Biochemist: The target is a DUF1413 domain-containing protein from a Hyphomicrobiales bacterium, possibly just one domain of it, and the binder is a nanobody.

Target: MDQNETEKLRKAIAQRPEGQFHLSDLYGEEWDQICIGDKVKLGNAFQKAVASNEFENVEDTGEKHDGGRVYVKGGQD

Starting nanobody: QVQLVESGGGLVQPGGSLRLSCVDSRSIVSRSIPNWYRQAPGKERELVAALYIRGVTVYADSVKGRFTISRDNAKNTVYLQMRDLKPEDTAVYYCNLRLPGSDEPSPWGQGTQVTVSS

Predicted starting complex, target first:
């Protein structure tokens, strides 16, 4: 996942309230315009980036439901 | 077989502090996602705080800045430090340890009563 995509996702995460989310929530209406193969690549890349601490205050919950992996955004301390 | 024991509740004046504890005999606190819930009479049980494995925390808006969830893995204990308590915090507080990737519901303990009243 390149630096421009990472910054786009950081901005989307910053606008969200704390709590659980799916990657699709960060793309909004654009998600429906992405082909399935690219959705899978984005999902894998995002999971790797979260594991590498590229997104502050975001954690992979290890759960999957509604067809997607669940992440969590924490609140500010 | 799972045994969760919540403790530390009591009667306190508004503005006071309490620290709740949750001890689990399974020695799984370090591998779990501890949650604190509360239930006031006539209301549904609500999430108060969660502590995710890598340290991300989530709090209900009504307690943010006043409550702190933490854990001590060596003691198999989860804490909820409550400060600046308000009458609306009156409830039975429950701890629940979720295991990632498990579909099985975690059992509830008996809970610990917190009463905030002048």
């Amino acid at each position: 996942m390149d630096q421009n995509e990472t910054e786009k996702l950081r901005k989307a995460i910053a606008q969200r309230p704390e709590g659980q989310f799916h990657l699709s929530d960060l793309y909004g209406e654009e998600w429906d315009q992405i082909c399935i193969g690219d959705k899978v690549k984005l999902g894998n890349a995002f999971q790797k980036a979260v594991a590498s601490n590229e997104f502050e205050n975001v954690e992979d919950t290890g759960e999957k439901h509604d067809g997607g992996r669940v992440y969590v955004k924490g609140g500010q301390d | 077989q799972v045994q969760l024991v919540e403790s530390g509740g009591g009667l306190v004046q508004p503005g006071g502090s309490l620290r709740l504890s949750c001890v689990d005999s399974r020695s799984i606190v370090s591998r779990s996602i501890p949650n604190w819930y509360r239930q006031a009479p006539g209301k549904e049980r609500e999430l108060v705080a969660a502590l995710y494995i890598r340290g991300v925390t989530v709090y209900a808006d009504s307690v943010k800045g006043r409550f702190t969830i933490s854990r001590d893995n060596a003691k198999n204990t989860v804490y909820l430090q409550m400060r600046d308590l308000k009458p609306e915090d009156t409830a039975v507080y429950y701890c629940n340890l979720r295991l990632p990737g498990s579909d099985e519901p975690s059992p509830w303990g008996q809970g610990t009563q917190v009463t905030v009243s002048s």

How does it sit?

Structural biologist: All structures and outcomes here come from computation, not from experiment. Numbering runs sequentially along each chain, without an antibody scheme. The nanobody's CDR2 lies against the target's strand residues Glu59 and Val72 and reaches Gly75 in the tail. Its CDR3 residue Arg98 pairs with the target's Glu63. In the framework, Lys64 forms a salt bridge with the target's Glu18, while Asp61 puts a like charge nearby.

Biochemist: What happens with Val58Gln and Arg98Asn?

Structural biologist: Val58 in CDR2 rests against the target's Glu18, and Arg98 supplies the Glu63 salt bridge. The pair is predicted to weaken binding. No reliable pose emerges, so new contacts are unknown. Losing the charge pair may contribute.

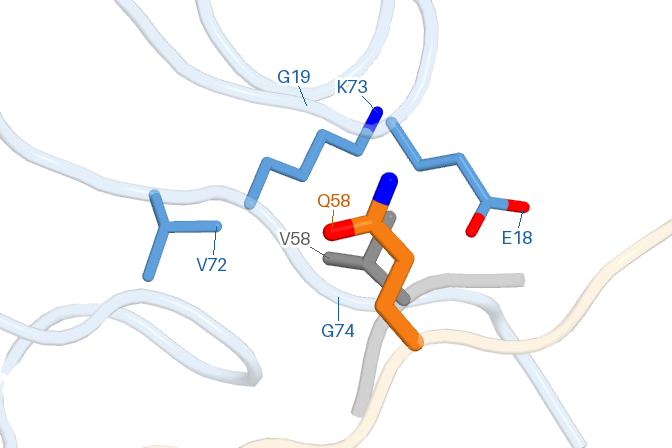
Val58Gln near the target's Glu18 and Val72, with the old side chain gray, the new one orange and target residues blue. The close-ups each come from a single predicted structure, whose polar contacts are dashed; the description keeps to bonds found in a majority of the models.

Biochemist: And Ile33Leu with Val58Asn?

Structural biologist: Ile33 in CDR1 grazes the target's Thr61, and Val58 leans on its Glu18. This variant is less likely to bind, by the model. Its placement is uncertain, and either edit could be responsible.

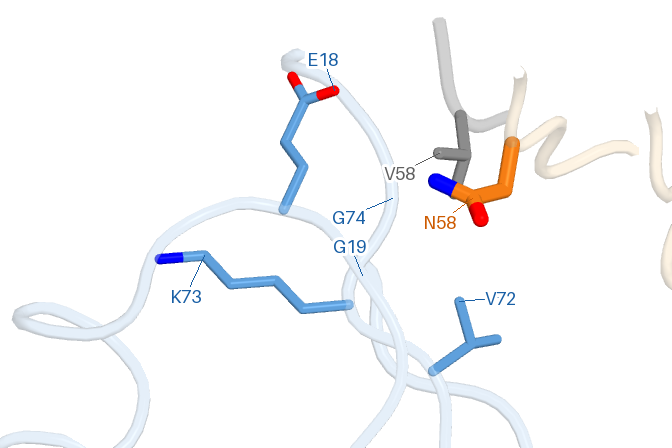
Val58Asn beside the target's Glu18, Gly19 and Val72.

Biochemist: What about Thr57Phe alone?

Structural biologist: Thr57 in CDR2 makes a backbone-to-backbone hydrogen bond with the target's Gly75. The edit is predicted to destabilize the complex. Phenylalanine could in principle keep that bond, and without a dependable pose the contacts offer no explanation.

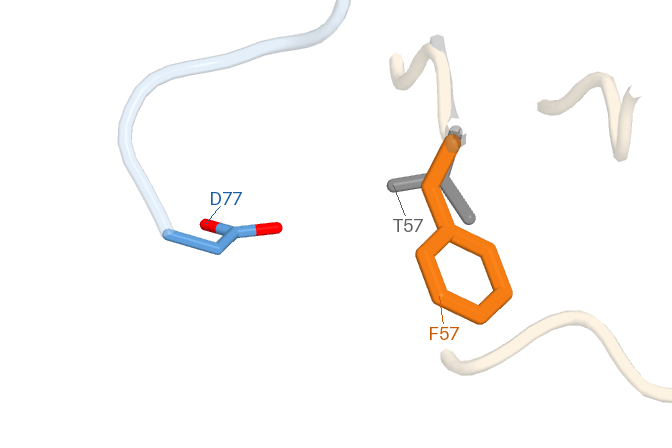
Thr57Phe with the target's Asp77.

Biochemist: Suppose Tyr52Ala comes with Thr57Asp?

Structural biologist: Tyr52 in CDR2 lies against the target's Thr61 and Val72, and Thr57 bonds to its Gly75. Predicted binding weakens, with no clear docking. Alanine removes the ring's surface, and aspartate might be repelled by the target's Asp77.

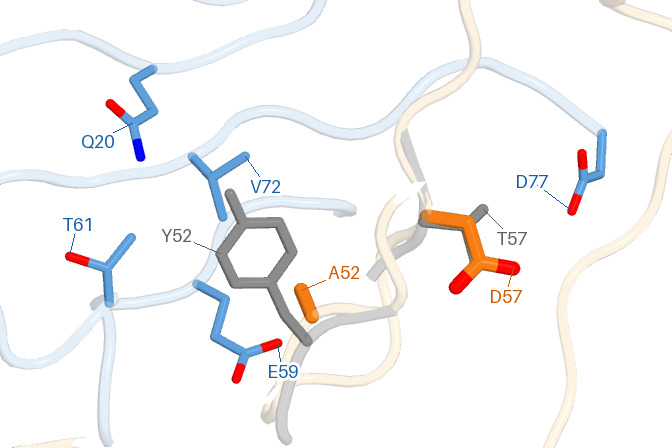
Tyr52Ala and Thr57Asp laid onto the earlier design's pose, near the target's Thr61, Val72 and Asp77.

Biochemist: How do Tyr59Arg and Gly101Asn fare?

Structural biologist: Tyr59 in CDR2 only brushes the target's Glu18, as Gly101 in CDR3 does its Gly62 and Glu63. Together they are predicted to strengthen binding, and become the running best. Arg59 forms a salt bridge with the target's Asp77 and a backbone hydrogen bond to Glu18, while Asn101 bonds to the Gly62 backbone. The binder's Asp61 also no longer crowds Glu18. A positive charge plausibly suits this acidic patch, though neither edit is isolated.

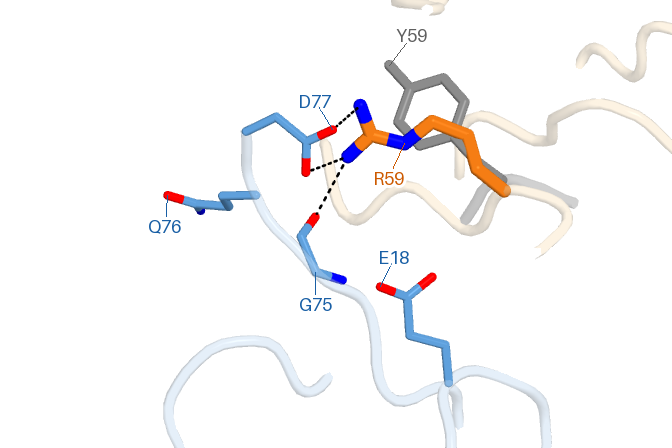
Tyr59Arg among the target's Glu18, Gln76 and Asp77.

Biochemist: From there, what does Tyr52Met do?

Structural biologist: Tyr52 now hydrogen-bonds to the target's Gln20 besides covering Thr61 and Val72. The variant is far less likely to bind, by the model. It has no trustworthy pose, but methionine lacks both the flat ring and the hydroxyl, which probably matters.

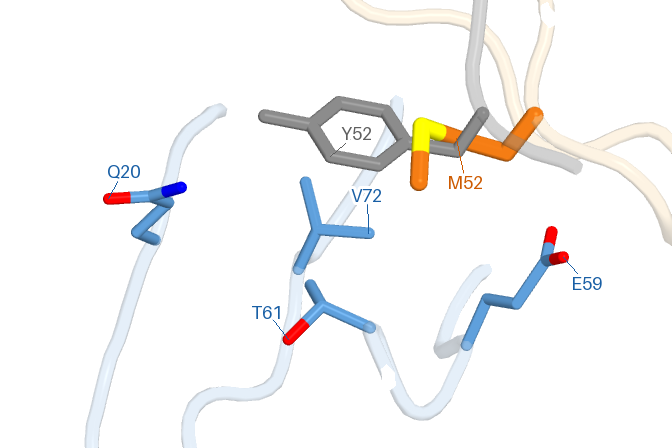
Tyr52Met facing the target's Gln20, Thr61 and Val72.

Biochemist: And Val56Ile with Asn101Gly?

Structural biologist: Val56 in CDR2 nestles among the target's Asn57, Glu59 and Val72, its backbone bonded to Glu59. Asn101 holds the target's Gly62 backbone. These edits are predicted to destabilize the complex. The pose is unresolved; isoleucine may crowd its site, and glycine gives up the side-chain bond.

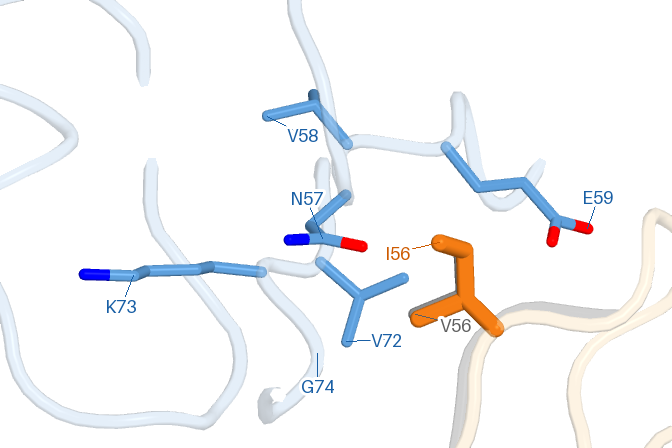
Val56Ile against the target's Asn57, Glu59 and Val72.

Biochemist: What of Tyr52His and Leu99Gly?

Structural biologist: Tyr52 spans the target's Gln20, Thr61 and Val72, while Leu99 in CDR3 hardly meets Glu63. The prediction is much weaker binding, without a settled pose. Histidine may be too short, and glycine could loosen CDR3.

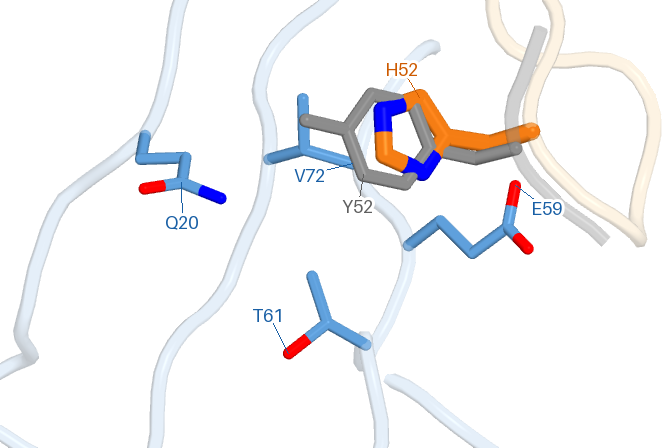
Tyr52His near the target's Gln20, Thr61 and Val72.

Biochemist: Then Tyr52Val with Ile53Trp?

Structural biologist: Tyr52 has those same partners, and neighbouring Ile53 bonds through its backbone to the target's Glu59. The complex is predicted to be greatly destabilized. The model cannot place it reliably, but lost ring contact and added bulk could each disturb CDR2.

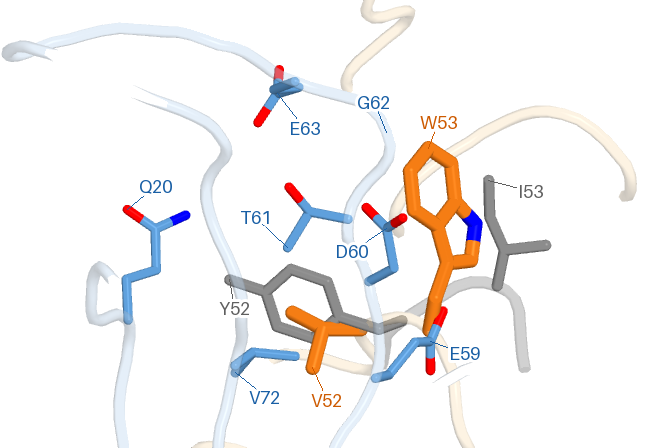
Ile53Trp and Tyr52Val laid onto the earlier design's pose, by the target's Glu59, Thr61 and Val72.

Biochemist: What does Thr57Phe do on the present running best?

Structural biologist: Thr57 still has its backbone bond to the target's Gly75. This time the edit is predicted to strengthen binding greatly, and it is carried forward. Phe57 keeps the bond and lays its ring on the target's Gly75 and Gln76, while Tyr52 gains contact with Glu59. Only Arg59 and Asn101 distinguish this from the earlier attempt. Perhaps Arg59 holds the target's tail where the ring can meet it.

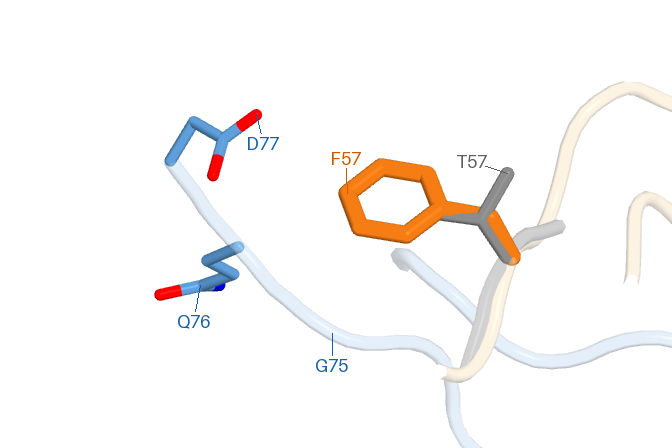
Thr57Phe alongside the target's Gly75, Gln76 and Asp77.

Biochemist: How about Tyr52Leu and Val58Ala?

Structural biologist: Tyr52 sits on the target's Glu59, Thr61 and Val72; Val58 now just skims Glu18 and its surroundings. By the model, this design is much less likely to bind. No convincing pose results, though the loss of tyrosine's broad contact seems the likelier cause.

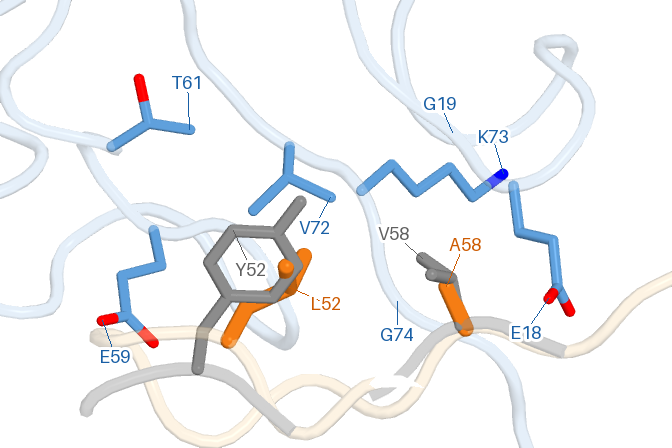
Tyr52Leu and Val58Ala laid onto the earlier design's pose, near the target's Glu18, Thr61 and Val72.

Biochemist: And Gly55Asn with Arg59Lys?

Structural biologist: Gly55 in CDR2 lightly touches the target's Glu59. Arg59 engages the target's Glu18, Asp77 and Gln76 backbone. Binding is predicted to weaken. Asn55 adds little, and Lys59 keeps Glu18 and Asp77 but misses Gln76. The binder's Val56 also leaves Val72, although Phe57 and Val58 gain contacts. Arginine's wider hydrogen-bonding head may matter beyond its charge.

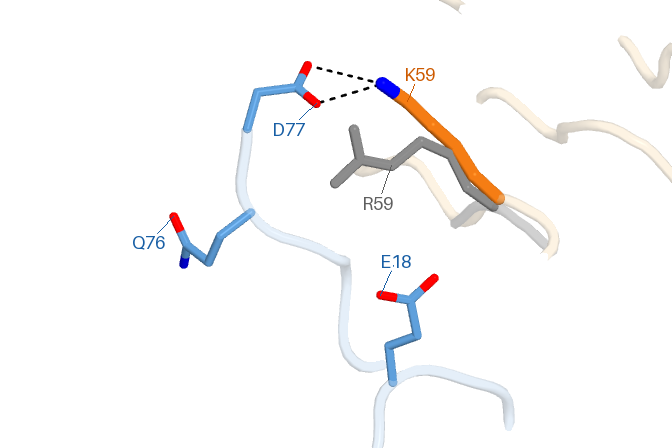
Arg59Lys with the target's Glu18, Gln76 and Asp77.

Biochemist: What follows from Tyr52Lys and Arg98Ser?

Structural biologist: Tyr52 covers the target's Glu59, Thr61 and Val72, and Arg98 pairs with its Glu63. A large destabilization is predicted, with no credible pose. Removing both the ring and the salt bridge probably costs support in both loops.

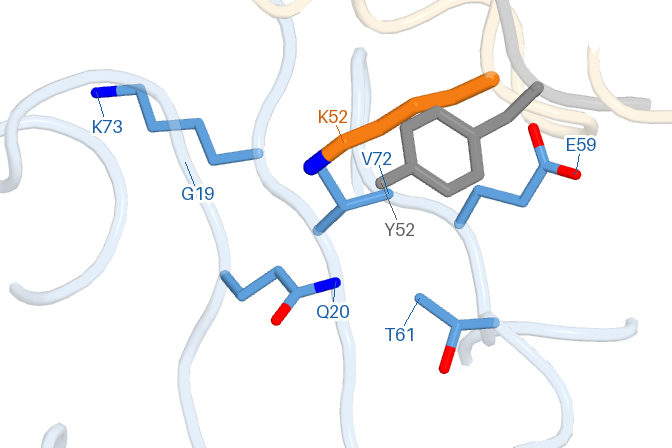
Tyr52Lys laid onto the earlier design's pose, near the target's Glu59, Thr61 and Val72.

Biochemist: And Tyr52Trp by itself?

Structural biologist: It replaces the same ring over the target's Glu59, Thr61 and Val72, and is predicted to weaken binding sharply. The docking is uncertain, but aromatic character alone appears insufficient. The site seems to want tyrosine's particular size and shape.

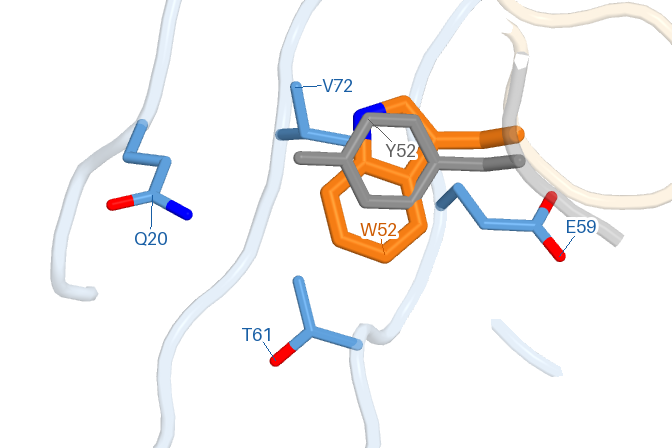
Tyr52Trp by the target's Gln20, Glu59, Thr61 and Val72.

Biochemist: What about Arg54Gln with Arg59Tyr?

Structural biologist: Arg54 in CDR2 hydrogen-bonds to the target's Asn53, and both bonds to and rests on its Glu59. Arg59 links the target's Glu18, Gln76 and Asp77. The variant is far less likely to bind, by the model, and finds no firm pose. Taking positive charges from an acidic surface is a plausible cause.

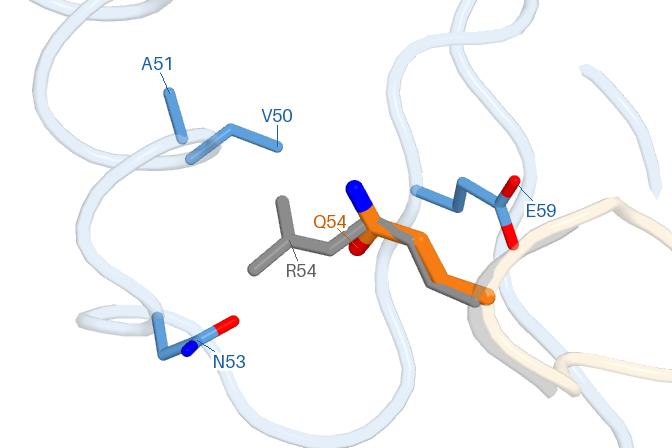
Arg54Gln near the target's Val50, Asn53 and Glu59.

Biochemist: How do Arg98His and Pro100Val turn out?

Structural biologist: Arg98 has its salt bridge to the target's Glu63, while Pro100 in CDR3 makes no lasting contact. The pair is predicted to stabilize the complex and joins the running best. His98 hydrogen-bonds to Glu63 and presses against it, and Val100 covers the target's Gly62 and Glu63. A closer fit on this loop may outweigh the lost salt bridge, but the credit is shared.

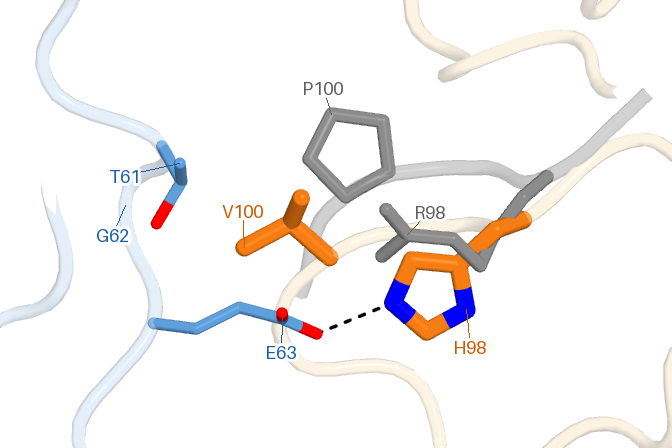
Pro100Val and Arg98His at the target's Thr61, Gly62 and Glu63.

Biochemist: And Ile53Tyr with Phe57Thr?

Structural biologist: Ile53 bonds through its backbone to the target's Glu59; Phe57 bonds to Gly75 and lies over Gly75 and Gln76. Much weaker binding is predicted. Both backbone bonds survive, but the ring's packing goes, as does a backbone bond from the binder's Gly55 to Glu59. That fits a role for phenylalanine, though Tyr53 may contribute.

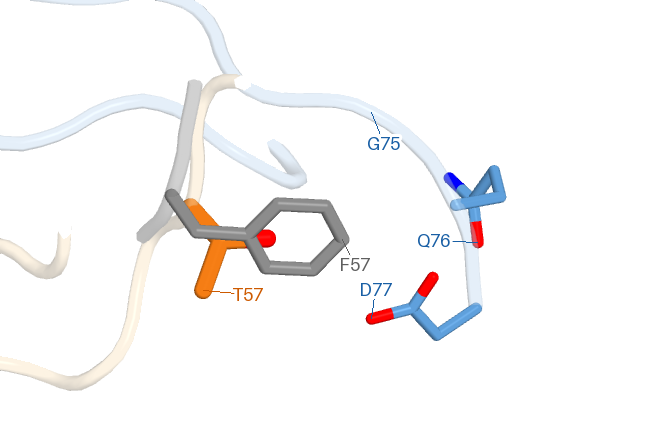
Phe57Thr beside the target's Gly75, Gln76 and Asp77.

Biochemist: What do Arg31Gly and His98Asn do?

Structural biologist: Arg31 in CDR1 has no persistent target contact, and His98 holds the target's Glu63. They are predicted to destabilize the complex markedly. Neither new residue keeps a steady contact. Val100 loses the target's Gly62, and Gly55 and Val56 lose their backbone bonds to Glu59. Asparagine may be too small to brace CDR3, or glycine may loosen CDR1.

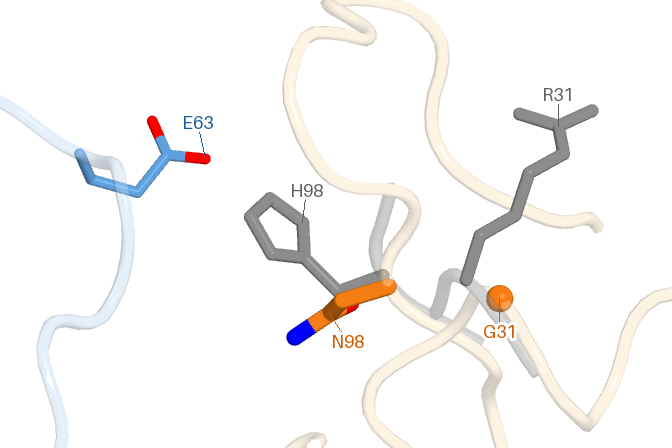
His98Asn and Arg31Gly, with the target's Glu63.

Biochemist: And Gly55Glu?

Structural biologist: Gly55 makes a backbone hydrogen bond to the target's Glu59. The edit leaves the nanobody much less likely to bind, by the model. Glu55 has no stable contact, Val56 loses its Glu59 bond, and Tyr52 loses the target's Gln20 and Thr61. Charge repulsion, or a turn that needs glycine's flexibility, could explain it.

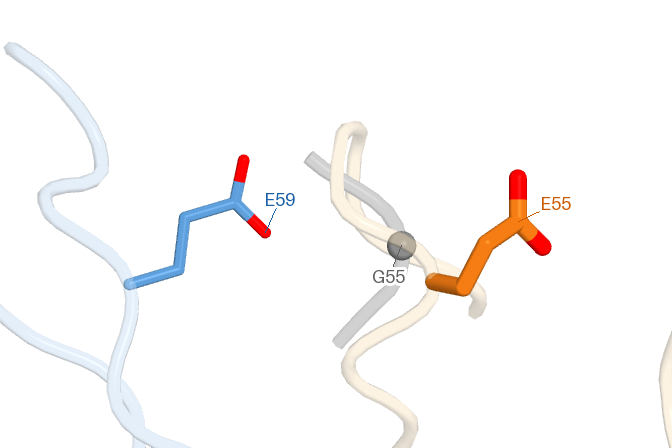
Gly55Glu next to the target's Glu59.

Biochemist: Which design comes out best overall?

Structural biologist: The one carrying Thr57Phe, Tyr59Arg, Arg98His, Pro100Val and Gly101Asn. It is predicted to bind far more strongly than the start, with moderate confidence in the interface.

Final nanobody: QVQLVESGGGLVQPGGSLRLSCVDSRSIVSRSIPNWYRQAPGKERELVAALYIRGVFVRADSVKGRFTISRDNAKNTVYLQMRDLKPEDTAVYYCNLHLVNSDEPSPWGQGTQVTVSS

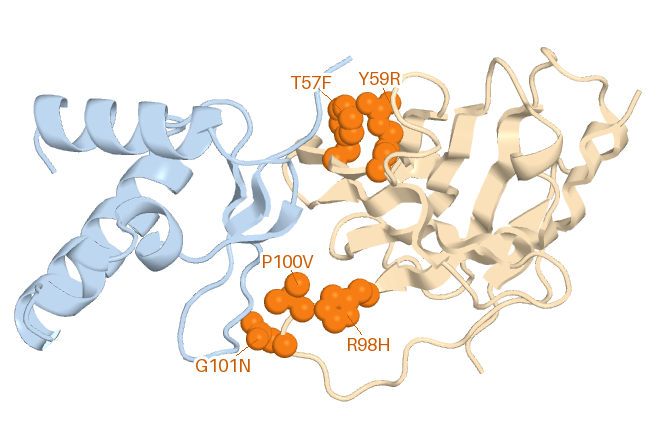
The whole final complex, with the target pale blue, the binder pale orange and side chains that differ from the start as orange spheres.

Biochemist: So what does this target want from a binder?

Structural biologist: The predictions favor a CDR2 whose backbone, from Ile53 to Val56, hydrogen-bonds to the target's Glu59, with glycine at 55 and a compact valine at 56. They favor tyrosine at 52, against the target's Gln20, Thr61 and Val72, and arginine at 54, reaching its Val50 and Asn53. The binder's Arg59 and Lys64 complement the acidic Asp77 and Glu18. Phenylalanine at 57 suits the target's Gly75 and Gln76, but only helped once Arg59 and Asn101 were present. In CDR3, histidine at 98 with valine at 100 fits the target's Gly62 and Glu63.

The predictions argue against replacing Tyr52, even with another aromatic, and against glutamate at 55. They also disfavor removing the CDR2 arginines or shrinking position 98, although that evidence comes from paired edits.